A methionine set among the hydrophobic side chains of a short helix is the most distinctive residue of this site on the SCP2 sterol-binding domain-containing protein from Pseudomonadota. All structures and binding outcomes described here came from computation rather than measurement.

Target sequence: MSPRELLHQLPSVFNKVAAGPLRCTIQFIASESAYVTVADGTCTVCDGTAPDADLVVTLSDKYLVELLKGKLNPAIGLMLRKLKAEGNLDLGMSLTSLFDFSKL

The starting design was a helical minibinder of 85 residues: NEEFEELKKNLLKLAKILEKNFDPKMAKDILEAAKEFKKEFGGESKKFNKLIDRLIKAAERMIKDDDDKKAQKELAEILKDMGEQ

Predicted structure:
């Protein structure tokens, strides 16, 4: 399954209780880019580039698949230079509470 | 060298994240990363190499006792110091 297809599965594993009142947009840049928007207890995914992302994560397709399957910790990925992140890094660390990657 | 400078920037970001969002399961991954840092960057300076050794020891303490709050804080401080080199 491609990382773009996995990104589009994120709404199915979204934890709206953990999200609470959170409003954010997270841009993923890989071979195919997509962004995830969390607002009003919902999660949506759009292909392409967001106009105003709060966090931009850039990584290879391989590492994006590992991240989405819970096999790559975001903080360790940054430390090992497996990903680059710009913006609100607290959102990047919240990914594991917002989404149940064990179900992907 | 550019790779060393980029590593130091990422270590500062990681230190900030760990102060707010520490997951004890990260200790094993930090240990593996520290061993790789020692191989790749251990020769950059004696001070940086000593910081890598301290990072290894703190990560090993966290693996042994995942509720060790002193080791948790020390990990973040060591990463910050490494990034400021």
């Amino acid at each position: 399954m491609s990382p773009r297809e996995l990104l589009h599965q994120l709404p199915s594993v979204f934890n709206k209780v953990a999200a609470g009142p959170l409003r954010c947009t997270i841009q993923f840049i890989a071979s195919e880019s997509a962004y995830v928007t969390v607002a009003d207890g919902t999660c949506t995914v759009c292909d392409g580039t967001a106009p105003d992302a709060d966090l931009v994560v850039t990584l290879s397709d391989k590492y994006l698949v590992e991240l989405l399957k819970g096999k790559l910790n975001p903080a360790i990925g940054l430390m090992l230079r497996k990903l680059k992140a710009e913006g609100n890094l607290d959102l990047g660390m919240s990914l594991t509470s917002l989404f149940d990657f064990s179900k992907l | 060298n550019e790779e060393f400078e980029e590593l130091k920037k990422n270590l500062l970001k990681l230190a900030k994240i760990l102060e707010k969002n520490f997951d004890p399961k990260m200790a094993k991954d930090i240990l593996e990363a520290a061993k790789e840092f020692k191989k790749e960057f251990g020769g950059e300076s004696k001070k940086f190499n000593k910081l890598i050794d301290r990072l290894i020891k703190a990560a090993e303490r966290m693996i042994k006792d995942d509720d060790d709050k002193k080791a948790q804080k020390e990990l973040a401080e060591i990463l910050k110091d490494m990034g400021e080199q």

That methionine is the target's M79. The starting design, which had no convincing binding pose, was the first running best. Every mutation was made in the binder.

## Mutant 1: K13I

K13, in the binder's first helix, had no assignable contacts. K13I was expected to leave binding as it was. The isoleucine found no lasting partner on the target, and the mutation was dropped.

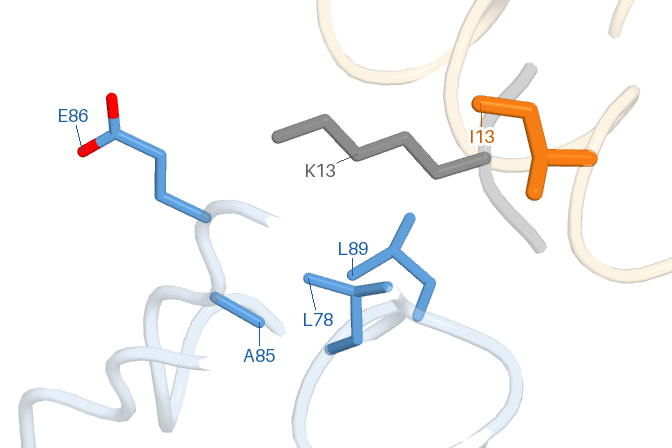
K13I near target L78, A85, E86 and L89, with the old side chain gray, the new one orange and target residues blue. In every panel, a dashed line is a polar contact in that particular model; the text follows the consensus of the predictions, so the two can differ.

## Mutant 2: E40P and F41L

E40 and F41, in the second helix, also had no known partners. Here the mutations lowered predicted binding and were discarded. The binder still lacked a reliable pose, so contacts offered no explanation, although proline tends to disrupt helices.

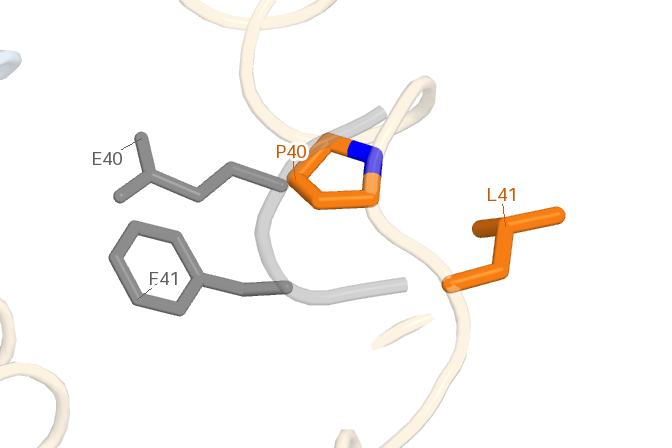
E40P and F41L, with the old binder laid onto the new pose and no target residue close enough to draw.

## Mutant 3: N21H and K39A

N21 lay in the loop after the first helix and K39 in the second helix, neither with defined contacts. Once these mutations were made, the modelled binder gripped the target far more tightly, and it became the running best.

H21 hydrogen-bonded to target D90 and rested against M93, while A39 made no lasting contact. A histidine ring offers both a polar nitrogen and a flat face, which may suit an acid beside a methionine, but the pair was never separated.

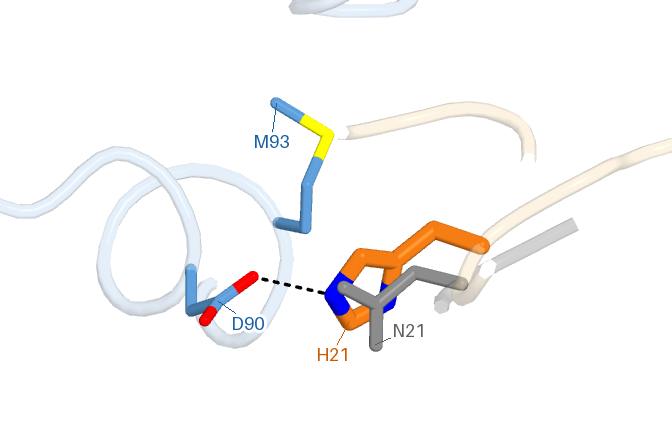
N21H with target D90 and M93.

## Mutant 4: L14Y and F41V

Binder L14, in the first helix, lay against target A75 and M79, and F41 grazed target R81. In this variant, the predicted interaction was greatly weakened, and it was rejected. No credible pose remained. Tyrosine may have been too bulky for the space beside the target helix, though F41V could also have contributed.

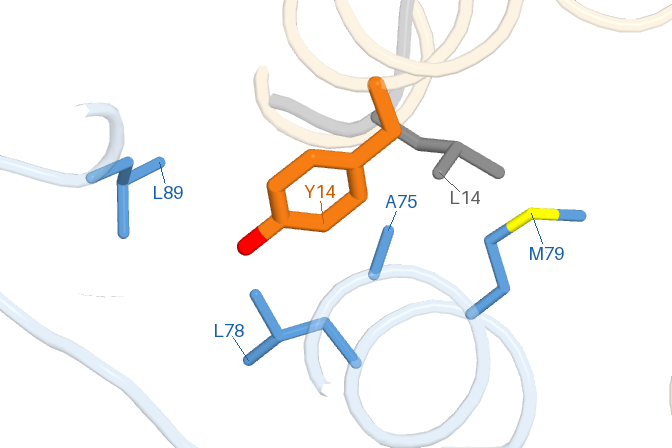
L14Y with target A75, L78, M79 and L89.

## Mutant 5: L7F and F41R

L7, early in the first helix, just reached target M79, while F41 brushed R81. The pair was expected to weaken binding severely and was not kept. The pose became uncertain again. An arginine near the target's R81 could have been repelled, or the larger F7 could have crowded the interface.

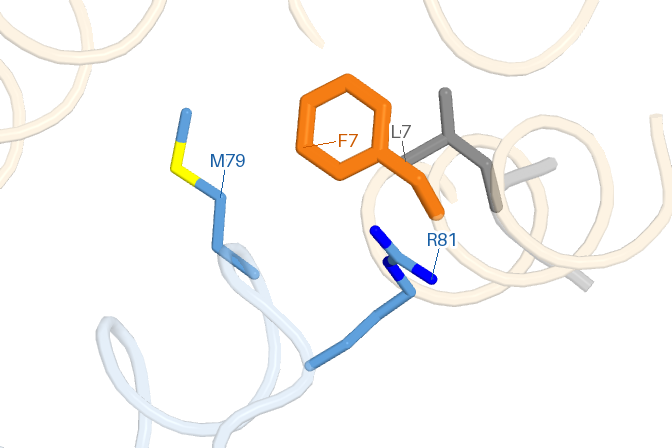
L7F with target M79 and R81.

## Mutant 6: I17Y and I30A

I17, in the first helix, sat against target L89 and M93, and I30, in the second, against M79. Here the mutations sharply lowered predicted binding and were set aside. The binder had no dependable pose. Enlarging one hydrophobic side chain while trimming another plausibly spoiled the fit to this nonpolar surface.

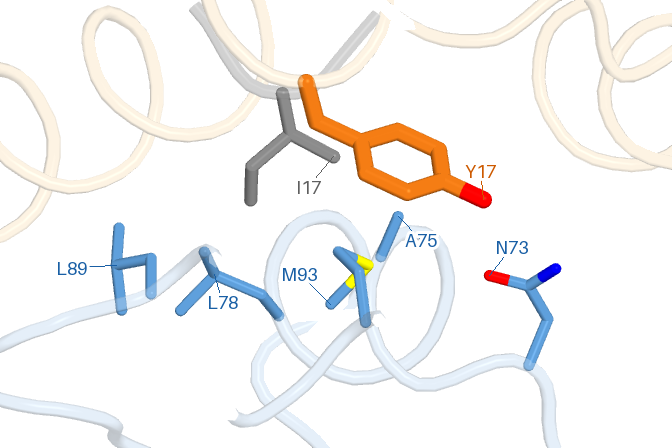
I17Y, laid onto the earlier design's pose, with target N73, A75, L78, L89 and M93.

## Mutant 7: N10P and M26T

N10, in the first helix, lay against target L78 and hydrogen-bonded to its backbone; the binder's loop residue M26 covered target I76. With these mutations, the modelled grip was far looser, and the running best stood. No trustworthy pose survived. Proline cannot donate asparagine's hydrogen bond and strains a helix, while threonine has less reach than methionine, so either could have been responsible.

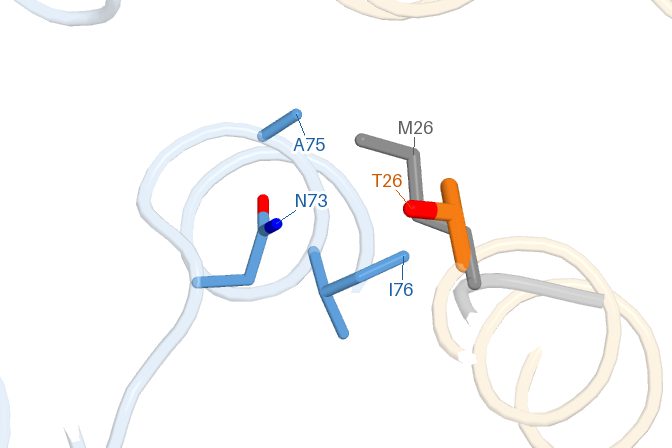
M26T, laid onto the earlier design's pose, with target N73, A75 and I76.

## Mutant 8: L14A and D29E

L14 contacted target A75 and M79, and D29, in the second helix, contacted I76. In this variant, the predicted interaction was strengthened, and both mutations were carried forward.

A14 still met M79, and E29 still met I76. Binder I17 gained target A75, and the binder's own L79, in the fourth helix, reached target M79, although binder A33 lost that methionine. A smaller residue at position 14 perhaps let the helices settle closer, which would fit the earlier result with tyrosine, but D29E may have shared the credit.

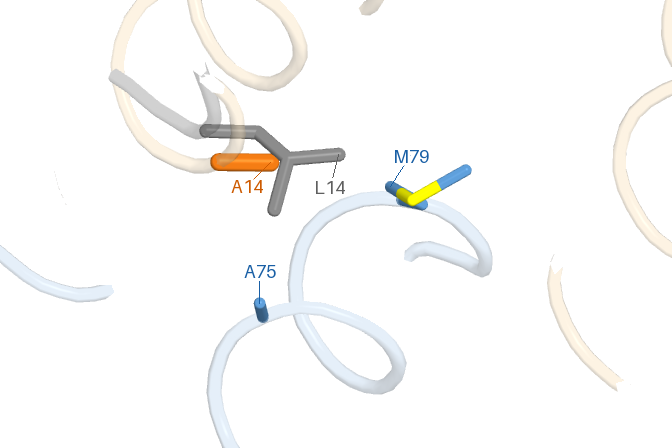
L14A with target A75 and M79.

## Mutant 9: F37E and F41I

In the second helix, F37 pressed on target M79 and F41 on R81. The mutations were expected to weaken binding greatly and were dropped. The pose could no longer be placed with confidence. Putting a charge against methionine was probably costly, and isoleucine lacked the ring that can lie along an arginine.

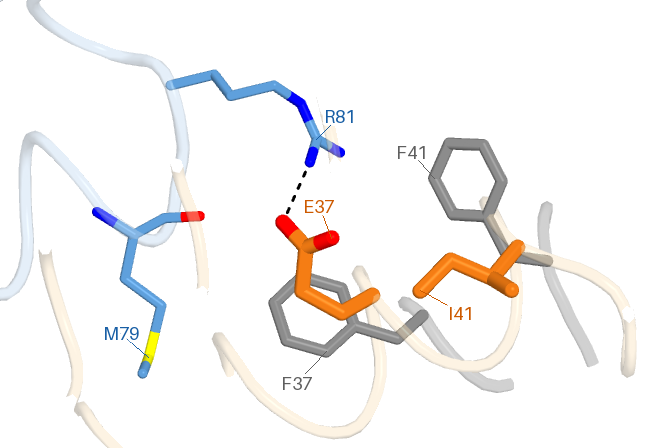
F37E and F41I with target M79 and R81.

## Mutant 10: E29T and E40L

Binder E29 touched target I76, and E40 formed a salt bridge with target R81. Here the mutations lowered predicted binding by a wide margin and were rejected. T29 kept the I76 contact, but L40 had no stable partner, and F41 also came off R81. Losing the hold on that arginine seemed the likelier cause.

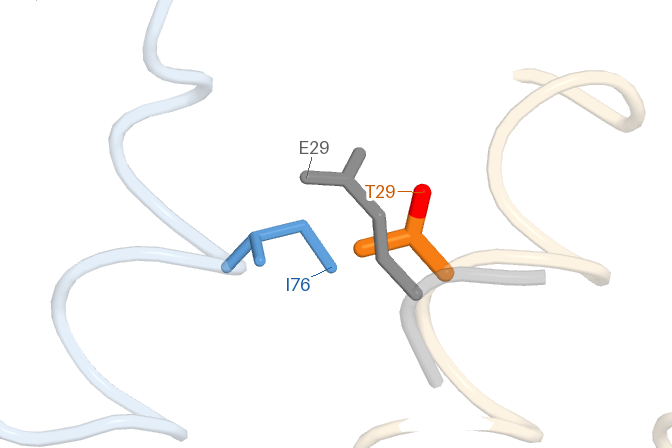
E29T with target I76.

## Mutant 11: K13R and H21K

K13 now lay along target L78 and L89, hydrogen-bonded to the A85 backbone and formed a salt bridge with E86. H21 engaged target D90 and M93. Once both were replaced, the modelled binder held the target far more loosely, and the mutant was discarded.

R13 kept everything except L78, whereas K21 lost the D90 hydrogen bond and only skimmed target M93 and T96. This suggested that a positive charge could not stand in for the histidine ring, though K13R was not tested alone.

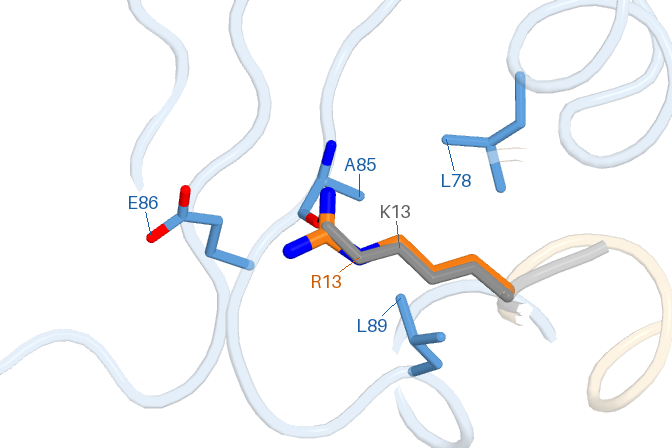
K13R with target L78, A85, E86 and L89.

## Mutant 12: F41L and L79F

Binder F41 rested on target R81, and binder L79 on target M79. In this variant, the predicted interaction was much weakened, so it was not kept. Neither new side chain held a contact. Binder N10 also lost its hydrogen bond to target L78, K13 left L78, and I30 left M79. Such scattered losses suggested that the whole binder had shifted.

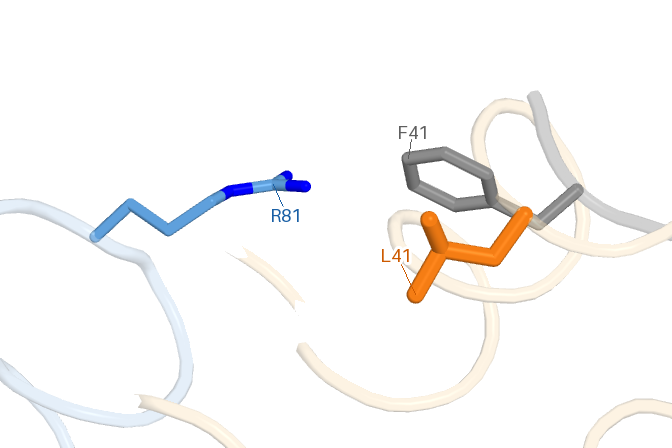
F41L with target R81.

## Mutant 13: D67N

D67, in a binder loop, had no persistent contact with the target. D67N was expected to leave binding essentially unchanged and was not adopted. The asparagine was equally unengaged, so charge here probably mattered little.

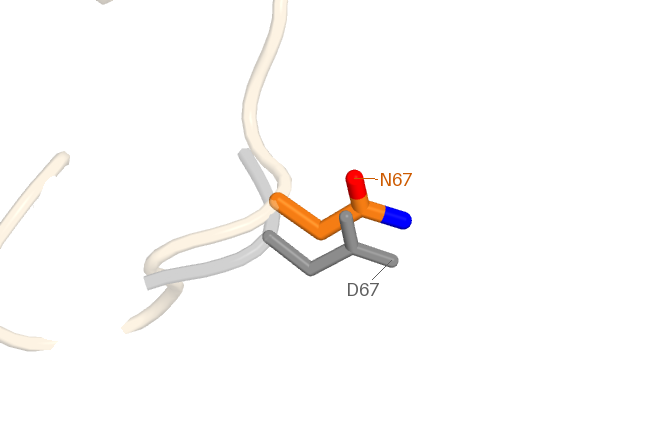
D67N, with no target residue close enough to draw.

## Mutant 14: E6Y and E36P

E6, in the first helix, formed a salt bridge with target K84, and E36, in the second, lightly touched L80. Here the mutations steeply lowered predicted binding and were dropped. Y6 only grazed K84, and P36 had no lasting contact. The missing charge pair and a proline within a helix were both plausible causes.

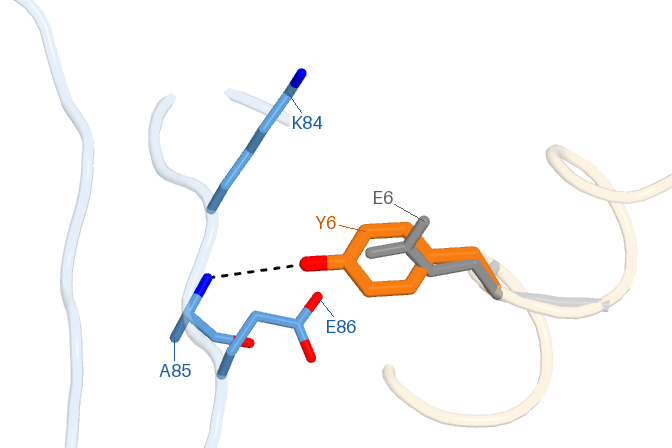
E6Y, with the old binder laid onto the new pose, beside target K84, A85 and E86.

## Mutant 15: I17Y and I30V

I17 now contacted target A75, L89 and M93, and I30 contacted M79. With these mutations, the modelled grip was looser, and the running best was retained. Y17 met P74, A75 and M93 but missed L89, V30 scarcely reached I76 and M79, and binder H21 lost its hydrogen bond to D90. Tyrosine may have displaced the end of the first helix, while valine may have been too short.

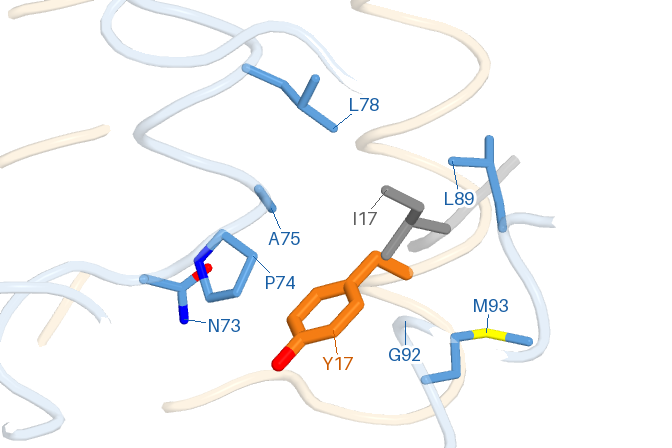
I17Y with target P74, A75, L78, L89 and M93 among its neighbours.

## Mutant 16: F37V

Binder F37 lay against target M79. In the F37V variant, the predicted interaction was strengthened, making it the running best.

V37 only brushed M79, and binder A14 lost that contact, but A33 regained it, E36 settled on target L80, and N10 hydrogen-bonded to the backbone of target L83. This gain belonged to a single mutation. Removing the ring probably let the second helix seat better, and unlike the glutamate tried earlier, valine kept the position nonpolar.

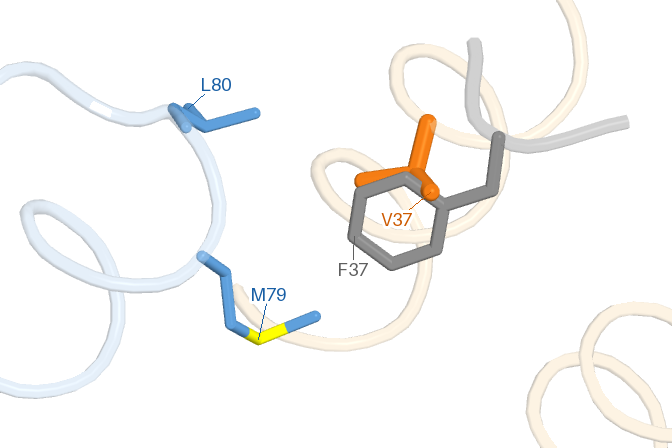
F37V with target M79 and L80.

## Mutant 17: K13Q and I30F

K13 engaged the target's A85 backbone, E86 and L89, while I30 touched M79. The mutations were expected to improve binding, and both were carried forward.

Q13 kept the A85 hydrogen bond and lay along both L78 and L89, and binder K9 took over the salt bridge to E86. F30 spanned I76 and M79. Binder I17 gained P74, while N10 let go of L83 and E29 of I76. Wider hydrophobic coverage at position 30 would fit the results with alanine and valine, but neither mutation was isolated.

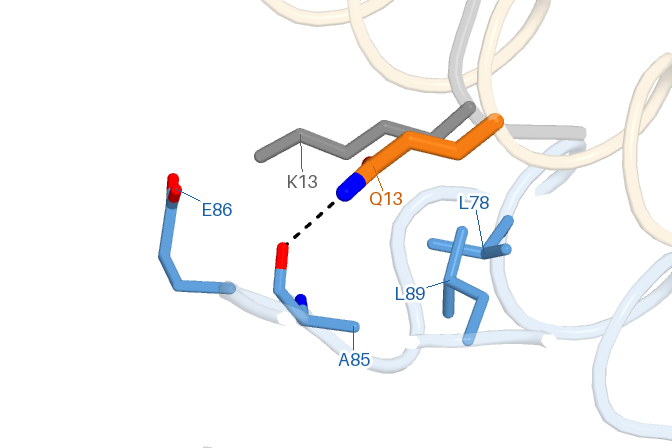
K13Q with target L78, A85, E86 and L89.

## Mutant 18: K20R and M26L

K20, late in the first helix, formed a salt bridge with target D90, and M26 lay on target I76. Here the mutations kept predicted binding steady and were not adopted. R20 preserved the salt bridge, and L26 moved to target N73. These conservative substitutions appeared to be tolerated together.

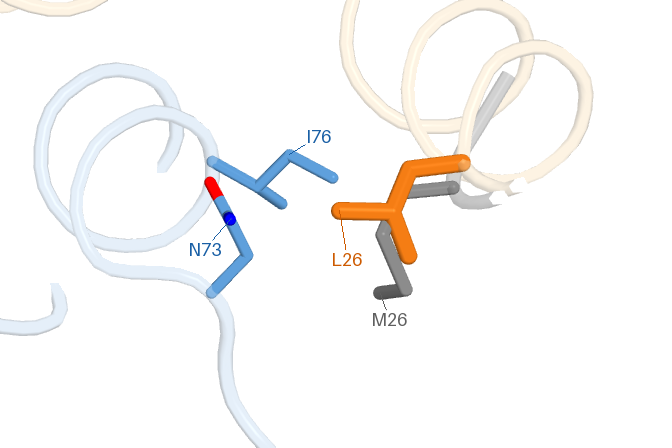
M26L with target N73 and I76.

## Mutant 19: L7V and K9R

In the first helix, L7 leaned on target R81 and K9 paired with target E86. Once both were mutated, the modelled binder gripped far more loosely, and the mutant was rejected.

V7 hardly reached R81, and R9 had no stable partner. Binder E3 gained a salt bridge to R81, but Q13 lost L78 and the A85 hydrogen bond, and I17 lost P74. The first helix had probably slipped out of its seat.

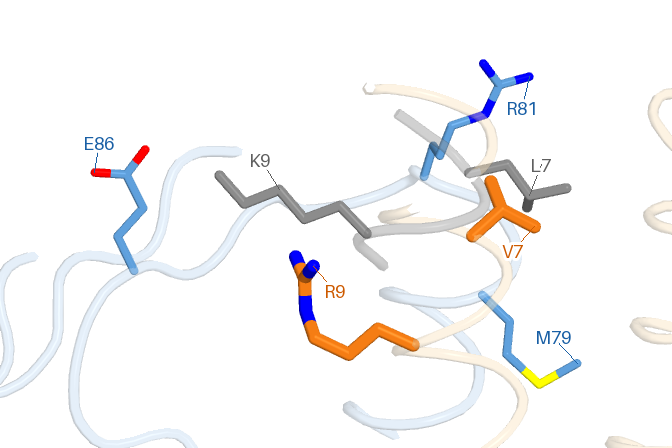
L7V and K9R with target M79, R81 and E86.

## What the target wants

The overall best was mutant 17, which carried K13Q, L14A, N21H, D29E, I30F, F37V and K39A. It had a confidently modelled interface and far stronger predicted binding than the start.

Final sequence: NEEFEELKKNLLQAAKILEKHFDPKMAKEFLEAAKEVKAEFGGESKKFNKLIDRLIKAAERMIKDDDDKKAQKELAEILKDMGEQ

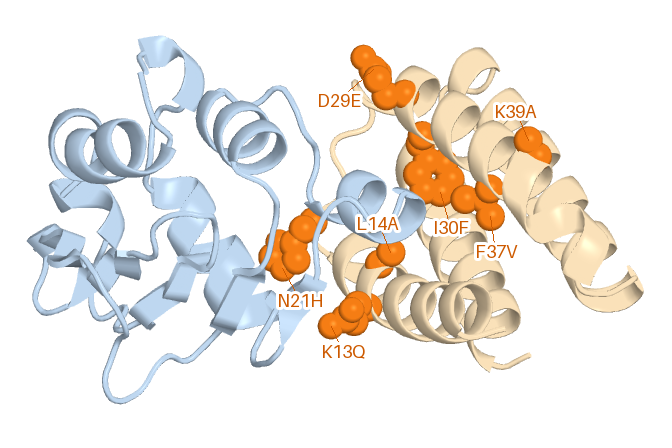
The final complex, with the target pale blue, the binder pale orange and side chains that differ from the start as orange spheres.

The predictions favored a nonpolar cradle for target M79, built from binder L11, F30, A33 and L79, with M26 and F30 covering target I76. Size mattered in both directions: the best design had small side chains at binder positions 14 and 37, an aromatic ring at 30, and isoleucine at 17 against target P74, A75, L89 and M93.

Around this patch, they favored amides at binder positions 10 and 13, hydrogen-bonding to the backbone of target L78 and A85, and histidine at 21 against D90 and M93. Charges were complementary: binder E6 and E40 paired with target R81, which L7 and F41 also flanked, while K9 met E86 and a lysine or arginine at 20 met D90.

The predictions disfavored mutants with proline in the contacting helices, tyrosine at 14 or 17, a smaller residue at 30, a charge at 37, loss of the acids at 6 or 40, or any tested replacement of F41. Each of these came with a second mutation, so they were cautions rather than isolated effects.